# Fitting an antibody to a charged, helical surface

How does a binder grip a surface where arginines and lysines mingle with acidic side chains, glycine-bearing loops and a few hydrophobic groups? Every polar group it buries gives up water and needs a partner in return. That was the problem posed by 4724_t:CDS:1, a protein from Gigasporaceae, possibly represented here by a single domain.

The target sequence: MTNEQLQVLEEKERKAGDIYRERAYHNAIRSISIYPKQITSGEEARKLKGVGNSISTKIDEILKTGTCSQQ

The starting antibody Fv: VH: EVQLLESGGGLVQPGGSLRLSCAASGFTISDQVLMWVRQAPGKGLEWVSGINWRGDAMVYADSVKGRFTISRDNSKNTLYLQMNSLRAEDTAVYYCAYAKNGEDDDAIRFIWGQGTMVTVSS VL: DIQMTQSPSTLSASVGDRVTITCRASQSVDDVLAWYQQKPGKAPKLLIYKASTLHSGVPSRFSGSGSGTEFTLTISSLQPDDFATYYCQQAYKWVTFGQGTKVEIK

Co-folded model of the target and the binder:
């Protein structure tokens, strides 16, 4: 669920031409994919390499609503 | 240890073409976002073009769209900028750079090459 | 697009002075802001990223602060080596640079 929604955001950034944000999502997805537990909060995810304030906030939104608004 | 070295600059007449190269050493470019930034003499920095790590998204500043083509060859660890239909206002030092992310997505910053001079003049 | 405006455009100061350069964004860039130093004939050199994180090897007299739309670069005690032009750069949405601030030694 979380990685699926982050992949939607990654693709949206690629299509918008923001290749820098695209890479940020890619790195976060990779870190979450190899994390051995289910992510339960943005704060937990924030400890992972490649997850900063922006993506941790997106993760909190996804966990609460099942989706993420664009801003 | 990590270096980007641009080459291929020079003197060219308006309407001419040049191909810039940026050779990377000390790291592989295959997982990096790469870009070209230029600086006209006595002026500020202007982002020109970028390419994602996959090579399937290439973006350009409006001032160069249709004239410049960014590309990468991961087997040669090299970034390219093909510049066609050159104009006097394209005169600048051209830097290649890669976008480095730190421990989080807010840490985006650029690591720059040394630059190569392009002069477009009759 | 997000416009980045630096002030002042030129600054004259003496060795030992505290120098402050301001960068304002036309809309919030959170803390996704970097500062670069550039000397004539040289490539820009990274000083600060994430608004306030000092890049490795940069002297501690450099510091950055701010978030959202207003950011500052401070040199606590200006040294002769600090004579340069300084650029801010956001990468929150695409990439844009400030127009630069030239620091001249009085």
């Amino acid at each position: 669920m979380t990685n699926e929604q982050l992949q939607v955001l990654e693709e949206k950034e690629r299509k918008a031409g923001d290749i820098y944000r695209e890479r940020a999502y890619h790195n976060a997805i990779r870190s979450i994919s190899i994390y051995p537990k289910q992510i339960t909060s943005g704060e937990e995810a924030r400890k992972l390499k490649g997850v900063g304030n922006s993506i941790s906030t997106k993760i909190d939104e996804i966990l609460k609503t099942g989706t993420c608004s664009q801003q | 240890e990590v270096q980007l070295l641009e080459s291929g600059g020079g003197l060219v007449q308006p309407g001419g073409s040049l191909r810039l190269s940026c050779a990377a050493s000390g790291f592989t470019i295959s997982d990096q976002v790469l870009m070209w930034v230029r600086q006209a003499p006595g002026k500020g920095l202007e982002w020109v073009s970028g390419i994602n790590w996959r090579g399937d998204a290439m973006v350009y500043a409006d001032s160069v769209k249709g004239r410049f083509t960014i590309s990468r060859d991961n087997s040669k660890n090299t970034l390219y900028l093909q510049m066609n239909s050159l104009r006097a206002e394209d005169t600048a030092v051209y830097y290649c750079a890669y976008a480095k992310n730190g421990e989080d997505d807010d840490a985006i910053r650029f690591i720059w090459g040394q630059g190569t001079m392009v002069t477009v003049s009759s | 697009d997000i416009q980045m405006t630096q002030s002042p455009s030129t600054l004259s100061a003496s060795v030992g002075d505290r120098v402050t350069i301001t960068c304002r964004a036309s809309q919030s860039v959170d803390d996704v802001l970097a500062w670069y130093q550039q000397k004539p004939g040289k490539a820009p050199k990274l000083l600060i990223y994430k608004a306030s994180t000092l890049h490795s090897g940069v002297p501690s007299r450099f510091s950055g602060s701010g978030s959202g739309t207003e950011f500052t670069l401070t040199i606590s005690s200006l040294q002769p080596d600090d004579f340069a032009t300084y650029y801010c750069q956001q990468a929150y949405k695409w990439v844009t640079f400030g127009q630069g601030t030239k620091v001249e030694i009085k």

Every complex here was modeled, and every binding outcome was a prediction from those models, not a measurement. Numbering runs sequentially along each chain. Binder residues carry a VH or VL label, and unlabeled residues belong to the target. Each trial modified the best design so far, the incumbent.

## Trial 1

Given VH swaps of D to N at position 104, D to G at 105 and F to Y at 110, the binder was predicted to bind far worse. In the starting design, VH D104 formed a salt bridge with R46, VH D105 lay against G52 and I55, and VH F110 against Y20. The variant had no reliable pose, so the responsible swap remained unknown.

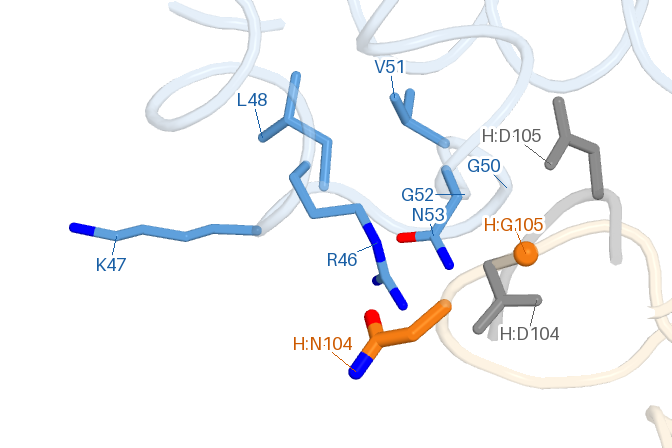
VH D104N and D105G near target R46 and G52, with the variant overlaid on the earlier pose (old side chains gray, new orange, target blue). Only one of the repeated predictions is pictured each time, with dashes for its possible hydrogen bonds; the description keeps to bonds found in a majority of the models.

## Trial 2

With D to R at VH position 56, predicted association was disfavored relative to the incumbent. The aspartate had sat near the like charge of E22, but arginine met another like charge in R14. Neighboring VH R54 also lost its salt bridges to E10 and E22. The swap apparently traded one repulsion for another and unsettled CDR-H2.

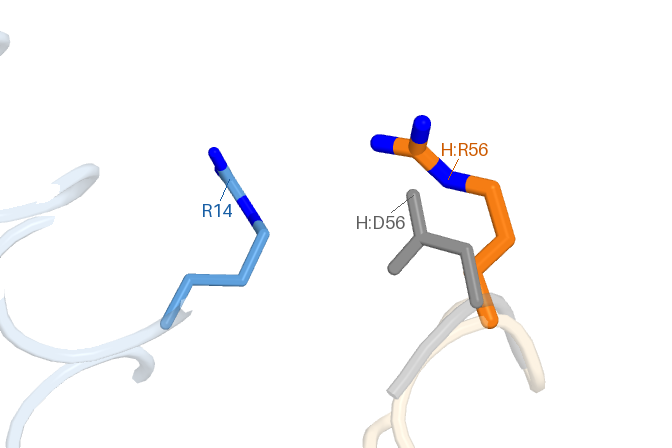
VH D56R beside target R14.

## Trial 3

The binder with N to Y at VH position 101 was a stronger predicted hit and became the incumbent. Asparagine in this CDR-H3 position had hydrogen-bonded to R23. Tyrosine rested against R23 and A24 and hydrogen-bonded to the Y20 backbone, so it plausibly covered more helix while keeping a polar anchor. VH D56 also gained a salt bridge to R14.

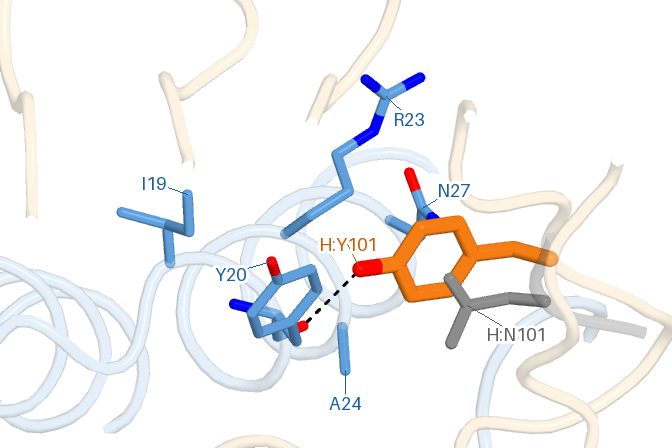
VH N101Y with target Y20, R23 and A24.

## Trial 4

V to Y at VL position 32, set against the incumbent, gave a predicted tie. Valine in CDR-L1 had only grazed R21, whereas tyrosine leaned on R21 and S54 and hydrogen-bonded to the S54 backbone. Why the added contacts earned nothing was unclear, and the swap was not kept.

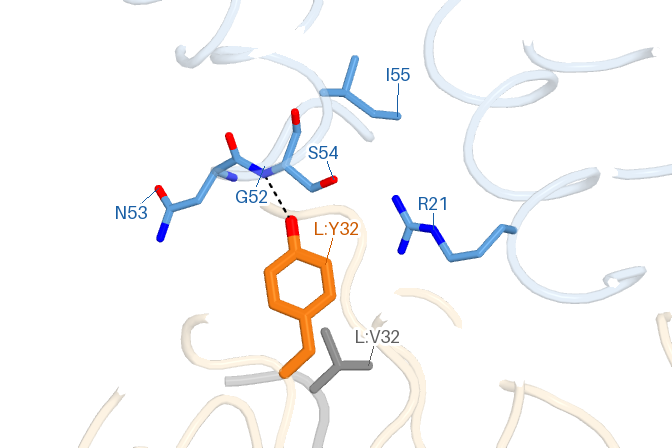
VL V32Y with target R21 and S54.

## Trial 5

Next came three VH swaps, Y to R at position 101, D to N at 106 and I to D at 108; the modeled binder greatly underperformed the incumbent. Arginine replaced the tyrosine's helix contacts with a positive charge near R23, R30 and K49, a likely source of repulsion. The other two positions lost their faint contacts, and VH M35 and VH W47 let go of Y20. No single swap could be blamed.

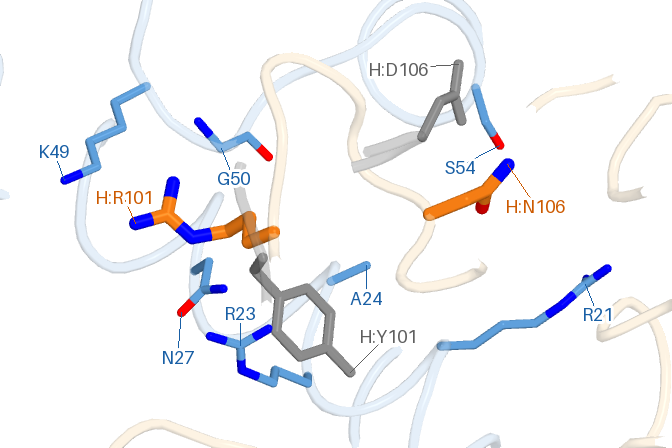
VH Y101R and D106N near target R21, R23 and K49.

## Trial 6

Given E to D at VH position 103, V to Y at VL 32 and A to S at VL 91, the binder was expected to bind better. All three were carried forward.

The shorter VH D103 kept the backbone hydrogen bond to G50 and added packing and a salt bridge with K49. VL Y32 hydrogen-bonded to the N53 and S54 backbones, while VL S91, like the alanine, merely brushed R21. VH D106 gained a salt bridge and a backbone hydrogen bond to R21. Since the tyrosine alone had tied, the gain probably required at least one of its companions.

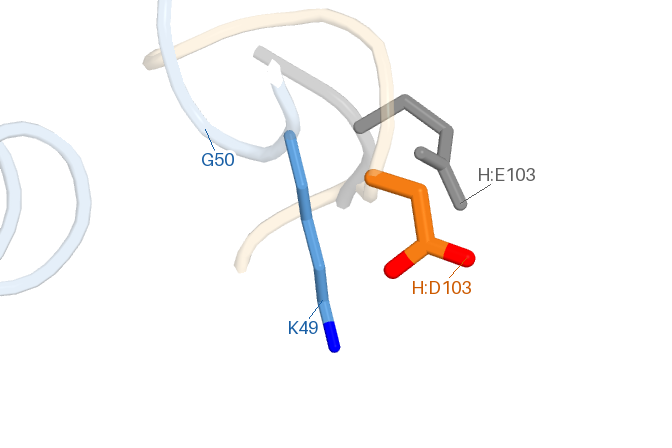
VH E103D with target K49 and G50.

## Trial 7

With D to Y at VL position 30, modeled association was less favorable than the incumbent's. Aspartate had nestled against N53 and hydrogen-bonded to it, but the ring hardly reached that residue. A compact hydrogen-bond acceptor seemed to suit this spot better.

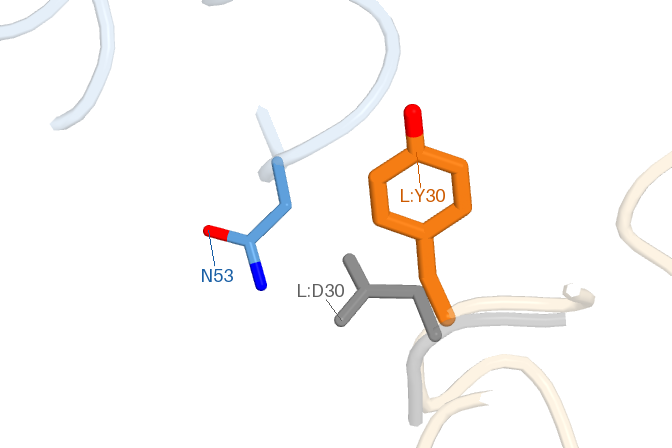
VL D30Y beside target N53.

## Trial 8

The binder with D to R at VL position 30 was a weaker predicted hit. Arginine gave up the N53 hydrogen bond and only skimmed S54, while VH D103 lost its K49 salt bridge. Two different large side chains had now forfeited the same bond, suggesting that it mattered.

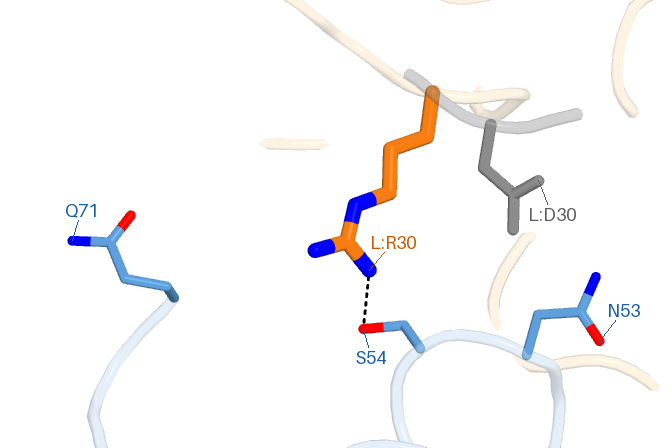
VL D30R with target N53 and S54.

## Trial 9

V to Y at VH position 59, compared with the incumbent, left the incumbent with a large predicted advantage. Valine in CDR-H2 had fitted against G17 and I19. The variant yielded no dependable pose, perhaps because so close an approach to glycine left no room for a ring.

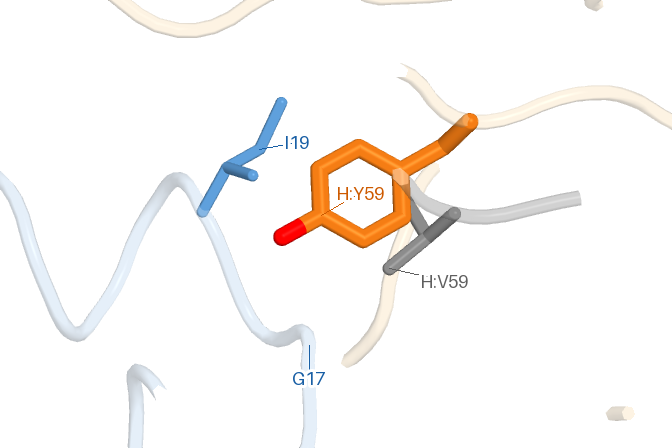
VH V59Y with target G17 and I19.

## Trial 10

This trial combined Y to N at VH position 101, F to K at VH 110 and D to E at VL 30; the binder was predicted to fall far short of the incumbent. The original residues had engaged the helix around R23, Y20 and N53, respectively, and the variant could not be placed with confidence. Undoing trial 3 probably hurt, and lysine may have been a poor neighbor for Y20, but the effects were inseparable.

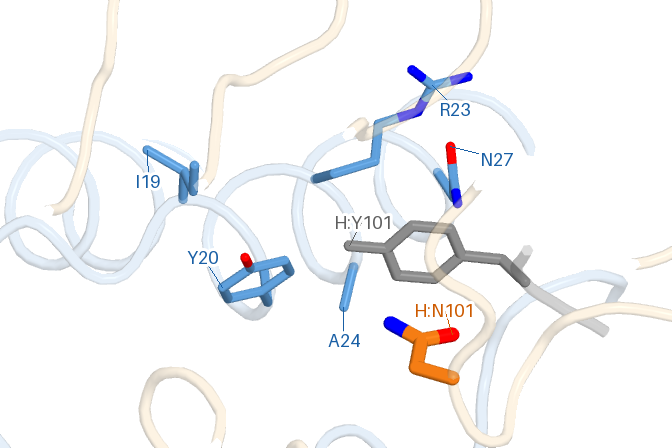
VH Y101N near target Y20, R23 and A24, with the variant overlaid on the earlier pose.

## Trial 11

Given D to Y at VH position 104, D to G at VH 106 and Y to L at VL 32, the binder was expected to bind worse. VH D104 had made a backbone hydrogen bond to R46, which the tyrosine scarcely touched. VH D106 had linked R21 to the G52 and I55 backbones, and VL Y32 had held N53 and S54. Neither glycine nor leucine kept a stable contact. The combined loss of polar anchors likely explained the decline.

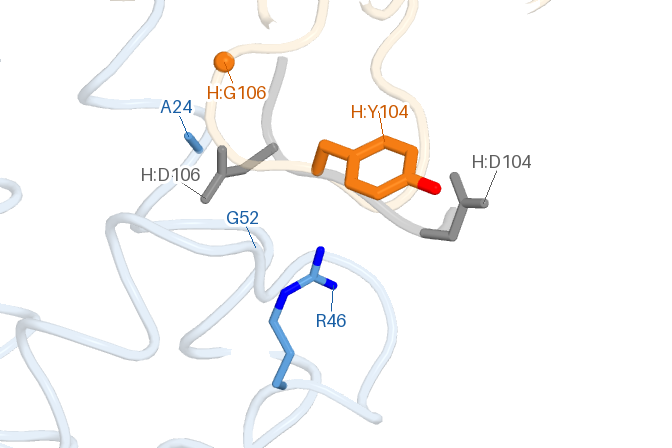
VH D106G and D104Y near target A24, R46 and G52, with the old binder overlaid on the new pose.

## Trial 12

With W to F at VH position 53, predicted association was on par with the incumbent, which stayed. Both rings lay across E22, R23 and H26, so the smaller aromatic face appeared sufficient.

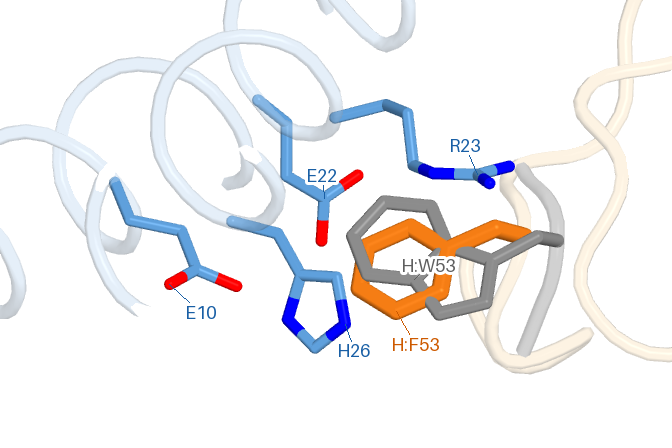
VH W53F with target E22, R23 and H26.

## Trial 13

The binder with VH swaps of V to I at position 33, W to Y at 53 and D to Q at 106 was a far weaker predicted hit. No trustworthy pose emerged. VH V33 had sat among I19, Y20 and R23, where extra bulk might crowd, and glutamine lacked the charge that paired VH D106 with R21. Either could have contributed, as could a new hydroxyl on the ring facing E22, R23 and H26.

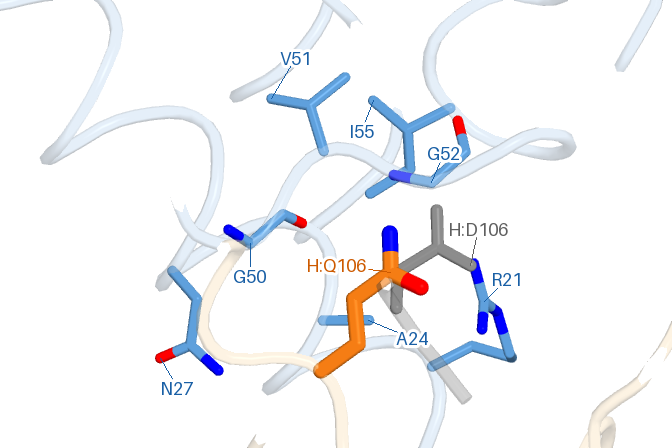
VH D106Q near target R21, G52 and I55, with the variant overlaid on the earlier pose.

## Trial 14

V to P at VL position 95, against the incumbent, came out as a predicted draw and was not adopted. Both small nonpolar residues touched Y20 from CDR-L3. VH F110 lost its Y20 contact and VH D56 its bonds to R14, without evident cost.

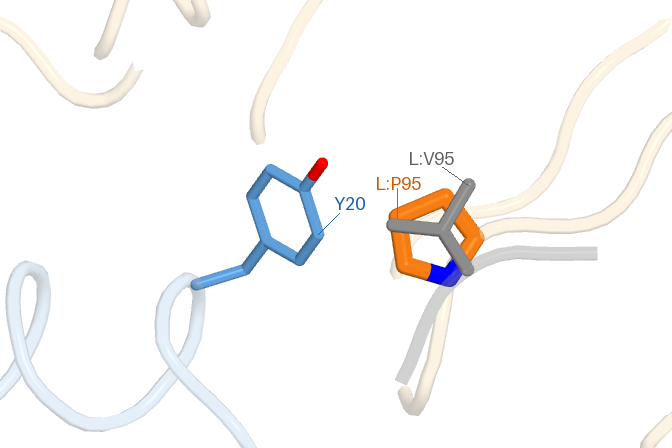
VL V95P beside target Y20.

## Trial 15

Here the swaps were Y to E at VH position 101, D to N at VH 106 and D to S at VL 30; the modeled binder performed far below the incumbent. Glutamate formed a salt bridge with R23 but gave up the tyrosine's A24 and Y20 contacts. Asparagine lost the aspartate's network around R21, and serine lost hold of N53. One new charge pair apparently could not offset those losses.

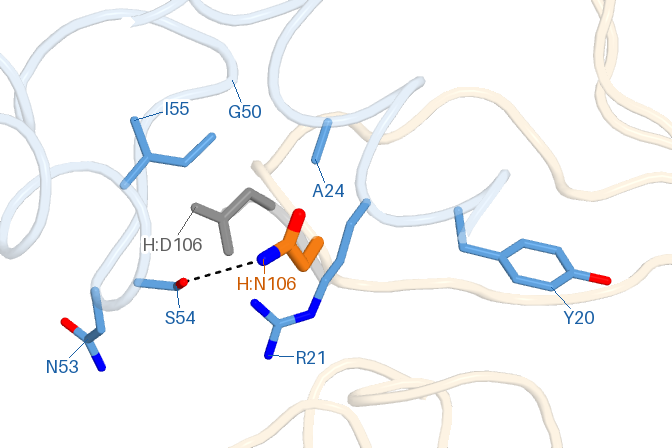
VH D106N with target R21, S54 and I55.

## Trial 16

Given D to S at VH position 105, the binder was expected to bind about as well as the incumbent, which was retained. Both side chains only brushed G50, V51 and G52, suggesting that this charge contributed little in this design.

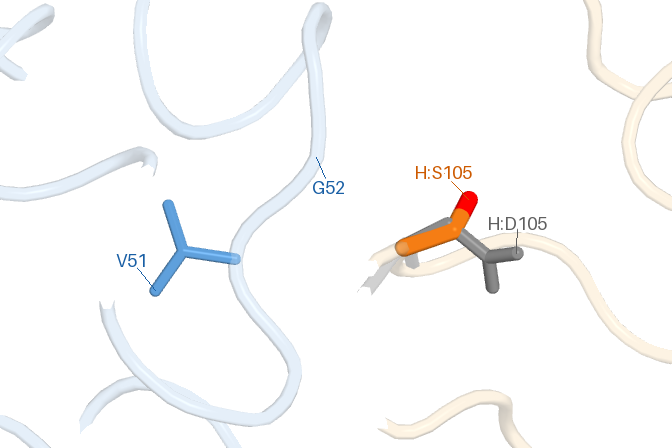
VH D105S with target V51 and G52.

## What this target wants from a binder

The best design came from trial 6 and was predicted to bind far better than the start, with a confidently modeled interface. It carried N to Y at VH position 101, E to D at VH 103, V to Y at VL 32 and A to S at VL 91.

Its sequence: VH: EVQLLESGGGLVQPGGSLRLSCAASGFTISDQVLMWVRQAPGKGLEWVSGINWRGDAMVYADSVKGRFTISRDNSKNTLYLQMNSLRAEDTAVYYCAYAKYGDDDDAIRFIWGQGTMVTVSS VL: DIQMTQSPSTLSASVGDRVTITCRASQSVDDYLAWYQQKPGKAPKLLIYKASTLHSGVPSRFSGSGSGTEFTLTISSLQPDDFATYYCQQSYKWVTFGQGTKVEIK

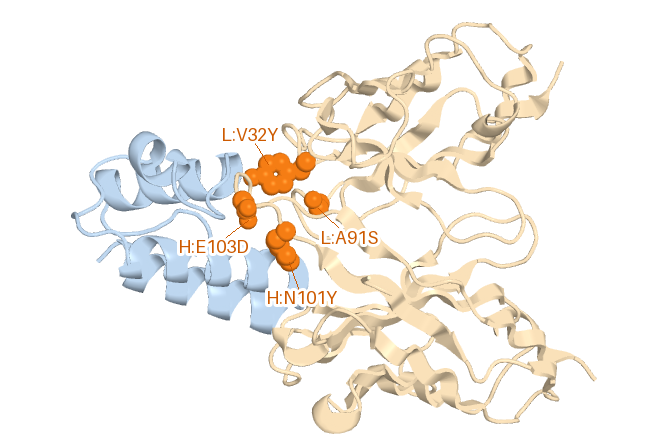
The final complex, with the target pale blue, the binder pale orange and side chains changed from the start as orange spheres.

The predictions favored a largely hydrophobic cradle for Y20, built from VH V33, M35, W47, A99, I108 and F110 together with VL W94 and V95. They favored tyrosine at VH 101 against R23 and A24, the only gain isolated to one swap, and accepted either tryptophan or phenylalanine at VH 53.

Around that core, the preferred design matched charges locally: VH D103 with K49, VH D106 with R21, VH D56 with R14, and VH R54 with E10 and E22. VL D30 and VL Y32 supplied hydrogen bonds at N53 and S54. Support for VH D103, VH D106 and VL Y32 rested on combined swaps, while VH 105 and VL 95 each tolerated an alternative.

The models argued against arginine facing the target's positive charges, a bulky ring at VH 59, large side chains at VL 30, and removing several of CDR-H3's anchors at once.